# Mutating a minibinder against an archaeal DUF5615 protein

The binder covers a surface of an archaeal DUF5615 domain-containing protein made of a helix, several strands and their adjoining loops. It is a 68-residue minibinder that lays two helices across this site. All effects on binding are estimated from modeled structures, and none has been tested by experiment.

Target sequence: MLKFLVDECTGAKVSDALSKDGFSAEYVGRIMKGARDERVLQKALEEEKILITNDKDFGEIIYRKGKPHAGVILLRLEKDFPEDRISTIRSIIEELDRETLNQKFIVASEKGVRVRP

Starting binder sequence: NRTIDEMEDVAEEIAMFVAIYNELLDEYAAAGYKSPEIKALIELAGTQINEAIADYARLKAKLMRELQ

A model of the two together, with the target as the first chain:
Amino acid sequence: MLKFLVDECTGAKVSDALSKDGFSAEYVGRIMKGARDERVLQKALEEEKILITNDKDFGEIIYRKGKPHAGVILLRLEKDFPEDRISTIRSIIEELDRETLNQKFIVASEKGVRVRP
Amino acid sequence: NRTIDEMEDVAEEIAMFVAIYNELLDEYAAAGYKSPEIKALIELAGTQINEAIADYARLKAKLMRELQ
Repeated sequence: MLKFLVDECTGAKVSDALSKDGFSAEYVGRIMKGARDERVLQKALEEEKILITNDKDFGEIIYRKGKPHAGVILLRLEKDFPEDRISTIRSIIEELDRETLNQKFIVASEKGVRVRP
Repeated sequence: NRTIDEMEDVAEEIAMFVAIYNELLDEYAAAGYKSPEIKALIELAGTQINEAIADYARLKAKLMRELQ
């Protein structure tokens, strides 16, 4: 079963929708409000959760600081309402296999998905 | 145009990884060119740059076909 940690900036509606879909999804704003990005990434790793975020600073944490992760989905949406975030994430889950989701840094927009090794 | 918008996103990714690459080079020099951990991160950042450039080239070719 896929497990998700939804970053504070991404919003509780995203985690609620994923939970309704039958996934394990937790919201940073509910369980660790105000946590620094490195702590959020560490918690996602410890619990083998895919981090969903709008904060591109996670690229620096992963690629410059070399911090490990269990999968990251970075949302880059022009039309960035909760419904658009949810729709995009659902498409990613349907399109990509579990190995990719749990190992890769994924950049997603309305236009498509880019997977970074 | 959707292809152009995607190309702009990829260009931002290239800029981000280039910045990371340059910062890692500075860190590597500060470590006396002896840190295998920093060297591995430099190589990874270089891989991301190459992958993003390839994505940009693919999108440019797609755009050229769309304009015909």

Every mutation is in the binder. Each mutant is built on and compared with the current lead, the best design so far, beginning with the starting binder.

## Glu13Ala and Ala52Arg

Glu13 in helix 1 forms salt bridges with target Arg114 and Arg116, while Ala52 in helix 2 grazes Arg116. What happens with Glu13Ala and Ala52Arg?

Prediction: The pair is computed to be unfavorable and is dropped. No reliable pose emerges, but removing an acid and adding a base near two arginines plausibly spoils the charge match.

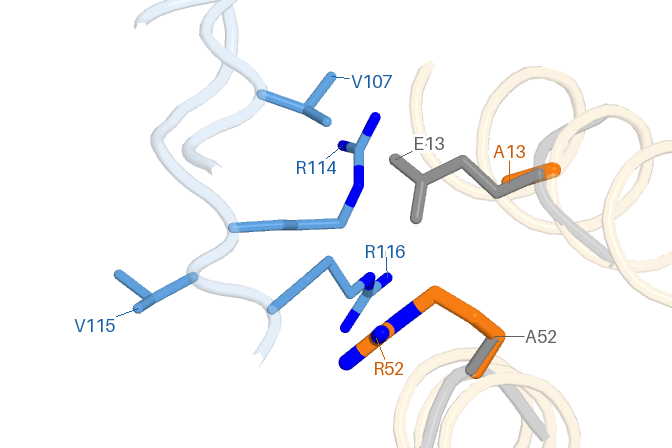
Glu13Ala and Ala52Arg laid onto the earlier pose, with old side chains gray, new ones orange and target residues, including Arg114 and Arg116, blue. Here and below, any dashes link polar atoms that lie close in one sampled model; some don't hold up in repeat predictions, and the text doesn't count them.

## Arg2Phe and Glu6Leu

Early in helix 1, Arg2 brushes target Lys111 and Glu6 rests against it. How do the hydrophobic replacements Arg2Phe and Glu6Leu fare?

Prediction: Predicted binding is essentially unchanged, and the current lead stays. The mutant's placement is too uncertain to assign contacts.

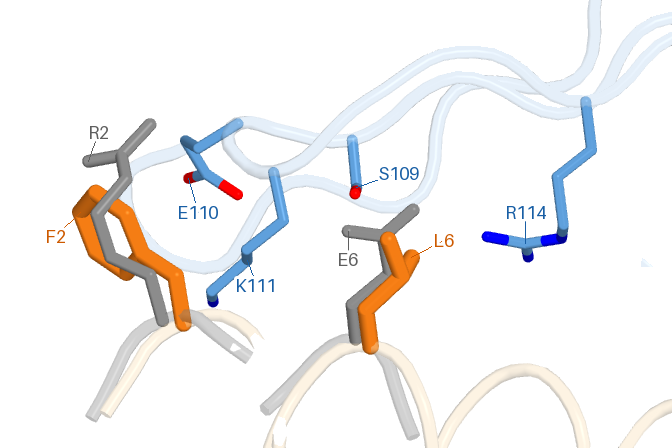
Arg2Phe and Glu6Leu near target Glu110 and Lys111.

## Glu12Val

Glu12 in helix 1 pairs with target Arg76. What does Glu12Val do?

Prediction: Predicted binding is reduced, so Glu12 remains. The pose is uncertain, though losing the salt bridge is a likely cause.

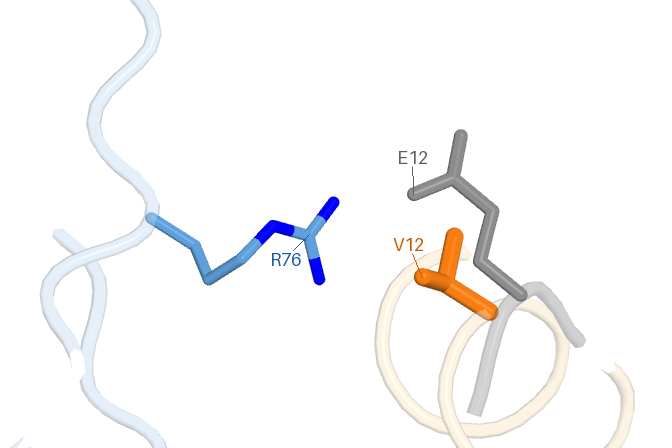
Glu12Val beside target Arg76.

## Glu27Asp and Leu41Arg

Glu27 in helix 1 forms a salt bridge with target Arg64, and Leu41 in helix 2 lies against target Gly66. What follows from Glu27Asp with Leu41Arg?

Prediction: Predicted binding is greatly improved, and this mutant becomes the current lead. Asp27 keeps the bridge, while Arg41 hydrogen-bonds to the backbone of target Arg64 and contacts Lys65 and Gly66. A long, basic side chain may suit the exposed carbonyls where the target helix ends, although neither mutation is tested alone.

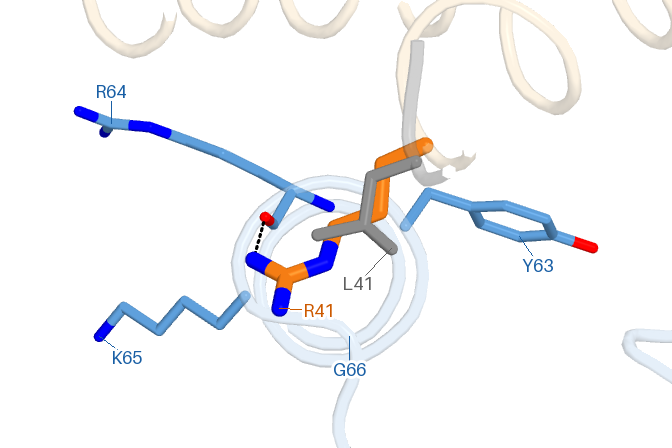
Leu41Arg with target Arg64, Lys65 and Gly66.

## Glu6Tyr

Glu6 sits against Lys111 in a target loop. What is the effect of Glu6Tyr?

Prediction: The mutation is computed to be favorable and is carried forward. Tyr6 covers target Lys111 and Gly112 and hydrogen-bonds to the Val113 backbone. A ring bearing a hydroxyl probably offers more than the purely hydrophobic leucine tried earlier.

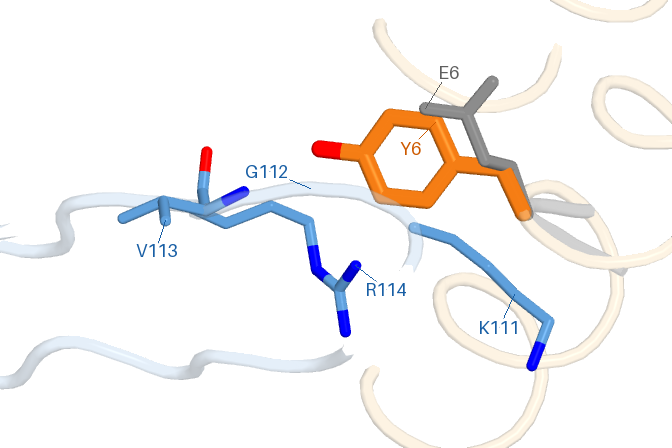
Glu6Tyr with target Lys111, Gly112 and Val113.

## Glu23Gly

Glu23 in helix 1 leans on target Arg64 and pairs with its charge, but also lies near target Glu60. How does Glu23Gly compare?

Prediction: Predicted binding is improved, and Gly23 joins the current lead. Its backbone hydrogen-bonds to target Arg64. Relief of the repulsion from Glu60 may outweigh the lost salt bridge.

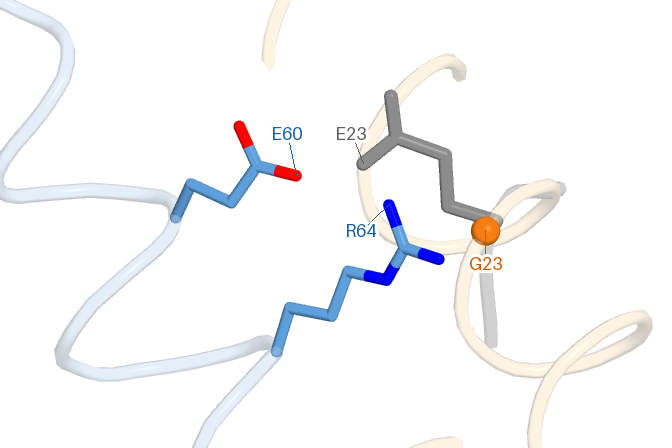
Glu23Gly near target Glu60 and Arg64.

## Gln48Val and Glu51Met

In helix 2, Gln48 contacts target Tyr63 and hydrogen-bonds to the Pro117 backbone, while Glu51 only skims target Arg116. What comes of Gln48Val with Glu51Met?

Prediction: Together they are computed to be favorable, and both are kept. Val48 meets target Tyr63, Arg116 and Pro117, and Met51 also reaches the latter two. Some helix 1 contacts disappear, but nonpolar packing around the tyrosine and proline rings probably compensates. Each mutation's share is unknown.

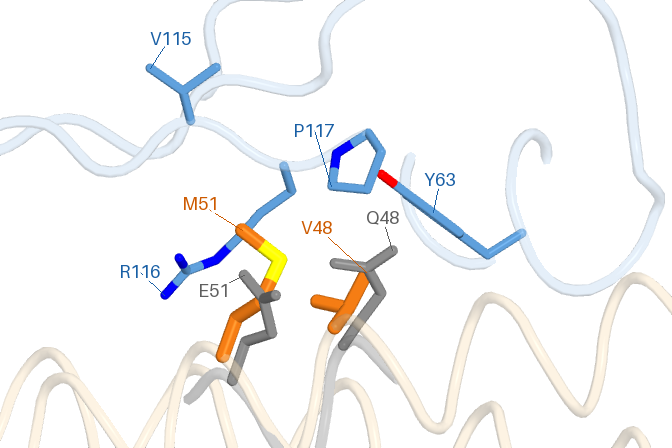
Gln48Val and Glu51Met with target Tyr63, Arg116 and Pro117.

## Asp55Asn

Asp55 in helix 2 forms a salt bridge with target Arg116. What happens when Asp55Asn removes its charge?

Prediction: Predicted binding is about the same, so Asp55 stays. Asn55 hydrogen-bonds to the same arginine, suggesting that a neutral polar partner suffices.

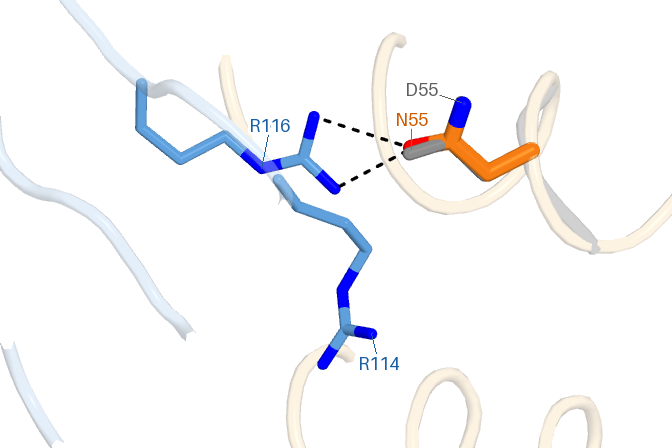
Asp55Asn beside target Arg114 and Arg116.

## Glu12Asp and Leu24Phe

Along helix 1, Glu12 pairs with target Arg76 and Leu24 rests on target Arg64. How do Glu12Asp and Leu24Phe fare?

Prediction: Predicted binding is sharply reduced, and neither is kept. Asp12 retains the salt bridge and Phe24 touches target Tyr63 as well as Arg64, so the contacts do not explain the loss.

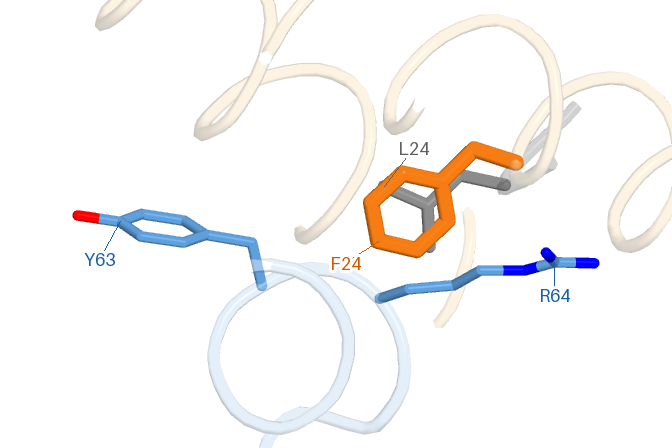
Leu24Phe with target Tyr63 and Arg64.

## Val10Trp and Gly23Asp

Val10 in helix 1 contacts target Arg114, and the Gly23 backbone bonds to target Arg64. What do Val10Trp and Gly23Asp bring?

Prediction: This combination is computed to be strongly unfavorable and is discarded. Trp10 reaches target Lys111 and Arg114, and Asp23 pairs with target Arg64, but binder Tyr6 loses its bond to the target backbone. The bulky indole may displace Tyr6, or the acid may revive repulsion from target Glu60.

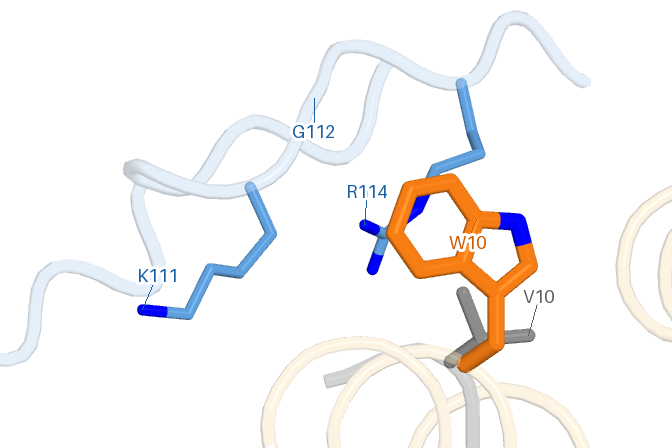
Val10Trp with target Lys111, Gly112 and Arg114.

## Val48Ile

Val48 nestles against target Tyr63, Arg116 and Pro117. What does Val48Ile do?

Prediction: Predicted binding is effectively unchanged, and Val48 remains. Isoleucine touches the same residues, so the patch appears to accept either branched side chain.

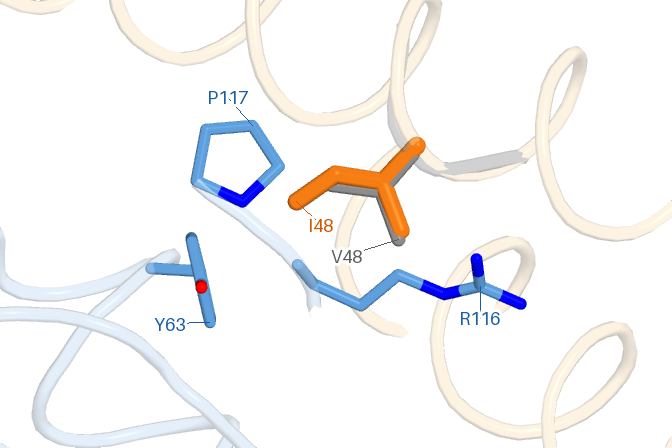
Val48Ile among target Tyr63, Arg116 and Pro117.

## Ala52Gly

Ala52 makes only glancing contact with target Arg116. How does Ala52Gly compare?

Prediction: The mutation is computed to be neutral and is not adopted. Gly52 is just as peripheral, suggesting that the methyl group contributes little.

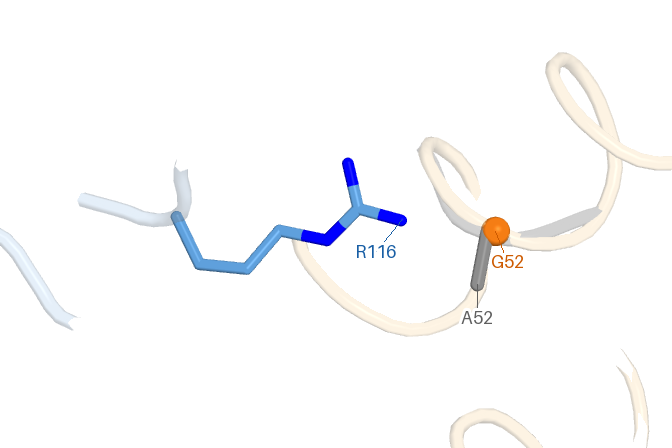
Ala52Gly near target Arg116.

## Glu13Trp

Glu13 bridges Arg114 and Arg116 on a target strand. What is the effect of Glu13Trp?

Prediction: Predicted binding is greatly reduced, so Glu13 stays. Trp13 lies against target Val107, both salt bridges vanish, and binder Tyr6 loses its hold on target Gly112 and Val113. Hydrophobic contact apparently cannot replace charge pairing here.

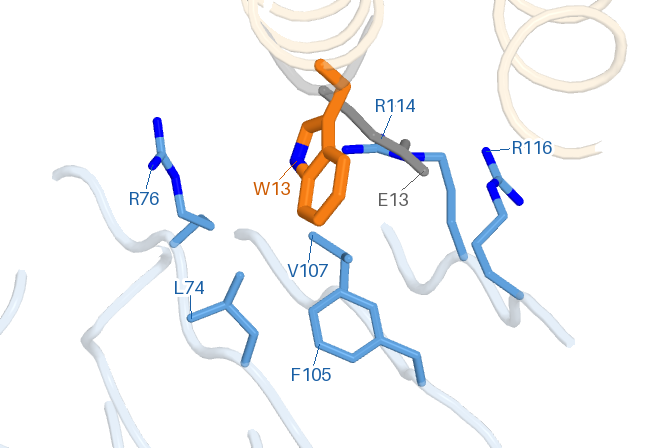
Glu13Trp with target Val107, Arg114 and Arg116.

## Asp9Glu

Asp9 in helix 1 hydrogen-bonds to target Ser109 and sits near the like charge of target Glu78. What happens when Asp9Glu lengthens it?

Prediction: With predicted binding about unchanged, the current lead stands. Glu9 keeps the hydrogen bond and adds a salt bridge to target Arg114, which may matter little because binder Glu13 already engages that arginine.

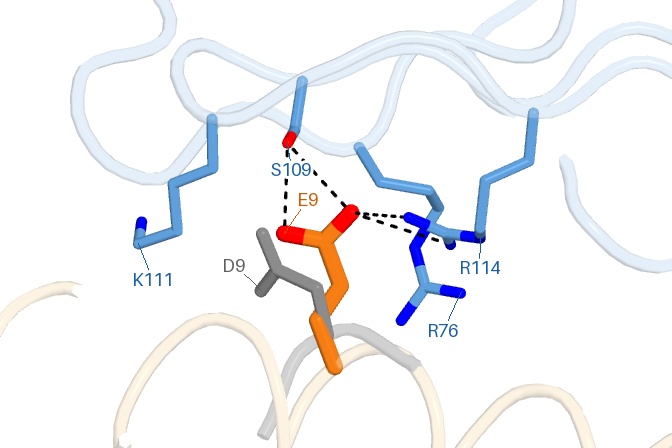
Asp9Glu with target Ser109 and Arg114.

## Leu24Tyr and Asp55Glu

Leu24 touches target Arg64, and Asp55 pairs with target Arg116. What follows from Leu24Tyr with Asp55Glu?

Prediction: The mutant is computed to be highly unfavorable and is set aside. Tyr24 contacts target Tyr63 and Arg64 and hydrogen-bonds to their backbones, while Glu55 gives up the bridge and rests on target Arg114. Binder Tyr6 and Asp9 lose hydrogen bonds, hinting that one or both larger side chains shift the binder.

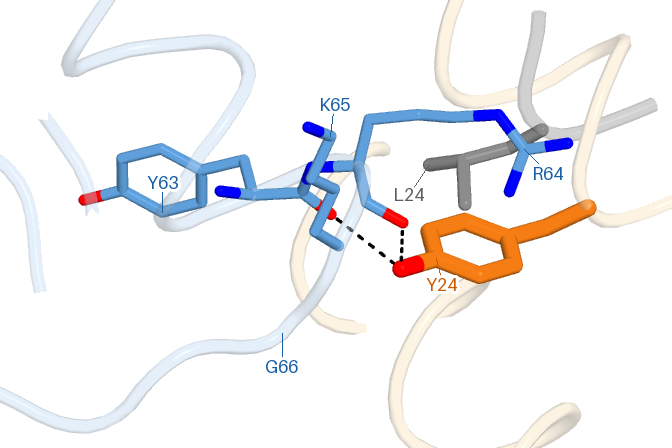
Leu24Tyr beside target Tyr63 and Arg64.

## Arg41Lys

Arg41 bonds to the backbone of target Arg64 and lies along Lys65 and Gly66. How does Arg41Lys fare?

Prediction: Predicted binding holds roughly steady, and Arg41 is retained. Lys41 hydrogen-bonds to the backbones of target Arg64 and Lys65, so either long, basic donor seems to serve.

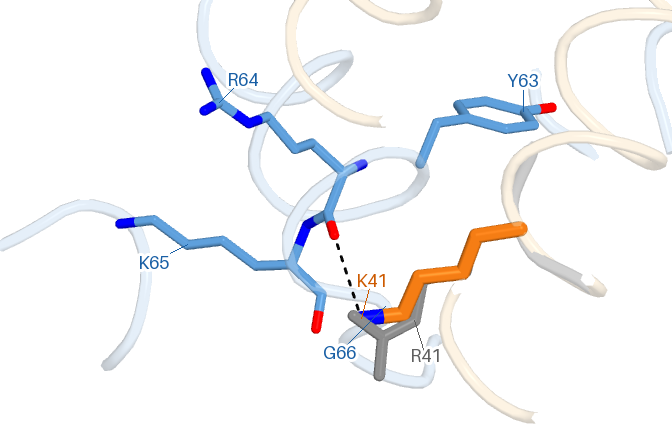
Arg41Lys with target Arg64, Lys65 and Gly66.

## Val10Glu and Leu24Glu

Val10 rests on target Arg114, and Leu24 on target Arg64. What happens when Val10Glu and Leu24Glu place acids beside these arginines?

Prediction: Predicted binding is severely reduced, and both are rejected. Glu10 forms salt bridges with target Arg114 and Arg116, Glu24 touches target Arg64 without one, and binder Tyr6 loses contact with target Gly112 and Val113. Stripping water from the new charges may cost more than the bridges return.

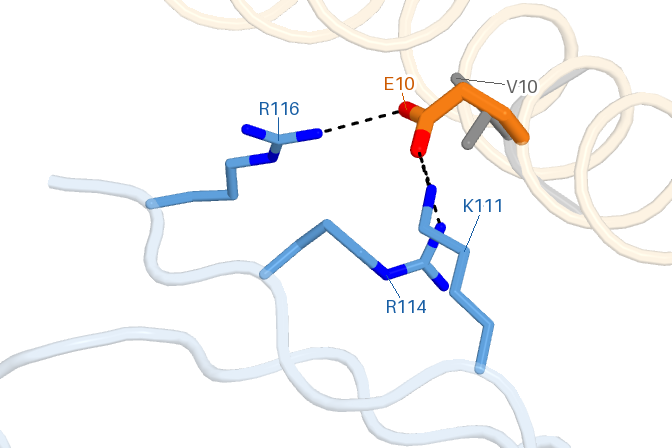
Val10Glu with target Lys111, Arg114 and Arg116.

## What does this target want from a binder?

The best design carries Glu6Tyr, Glu23Gly, Glu27Asp, Leu41Arg, Gln48Val and Glu51Met, and its predicted binding is greatly improved over the start, with a confidently modeled interface.

Final binder sequence: NRTIDYMEDVAEEIAMFVAIYNGLLDDYAAAGYKSPEIKARIELAGTVINMAIADYARLKAKLMRELQ

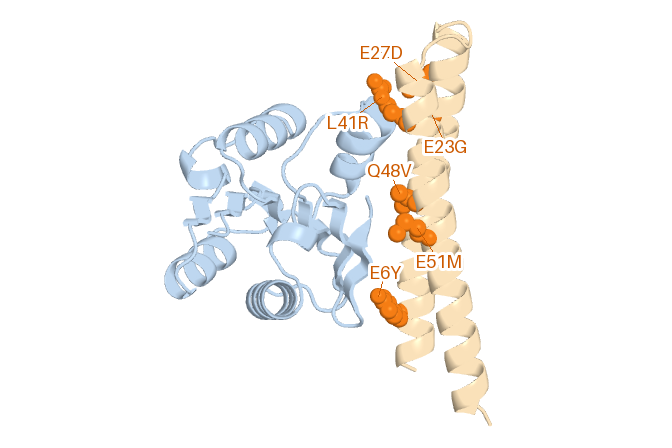
The final complex, with the target pale blue, the binder pale orange and side chains that differ from the start as orange spheres.

The predictions favor acids at selected places on this arginine-rich surface: binder Glu12 facing target Arg76, Glu13 between target Arg114 and Arg116, and Asp27 facing target Arg64. They also favor hydrogen bonds to the target backbone at both ends of the site, from tyrosine at binder position 6 and arginine or lysine at 41.

Between these anchors, the favored contacts are largely nonpolar. Binder Phe17, Ile20, Leu44 and valine or isoleucine at 48 gather around target Tyr63, while Met51 covers target Arg116 and Pro117. Binder positions 9, 52 and 55 each tolerate a conservative change.

The predictions argue against removing the acids at binder positions 12 and 13, and prefer glycine to an acid at 23, near target Glu60. Val10 and Leu24 seem best kept aliphatic, although their aromatic and acidic replacements appear only in double mutants. An added salt bridge does not guarantee improved predicted binding, especially when Tyr6 loses its bond to the target backbone.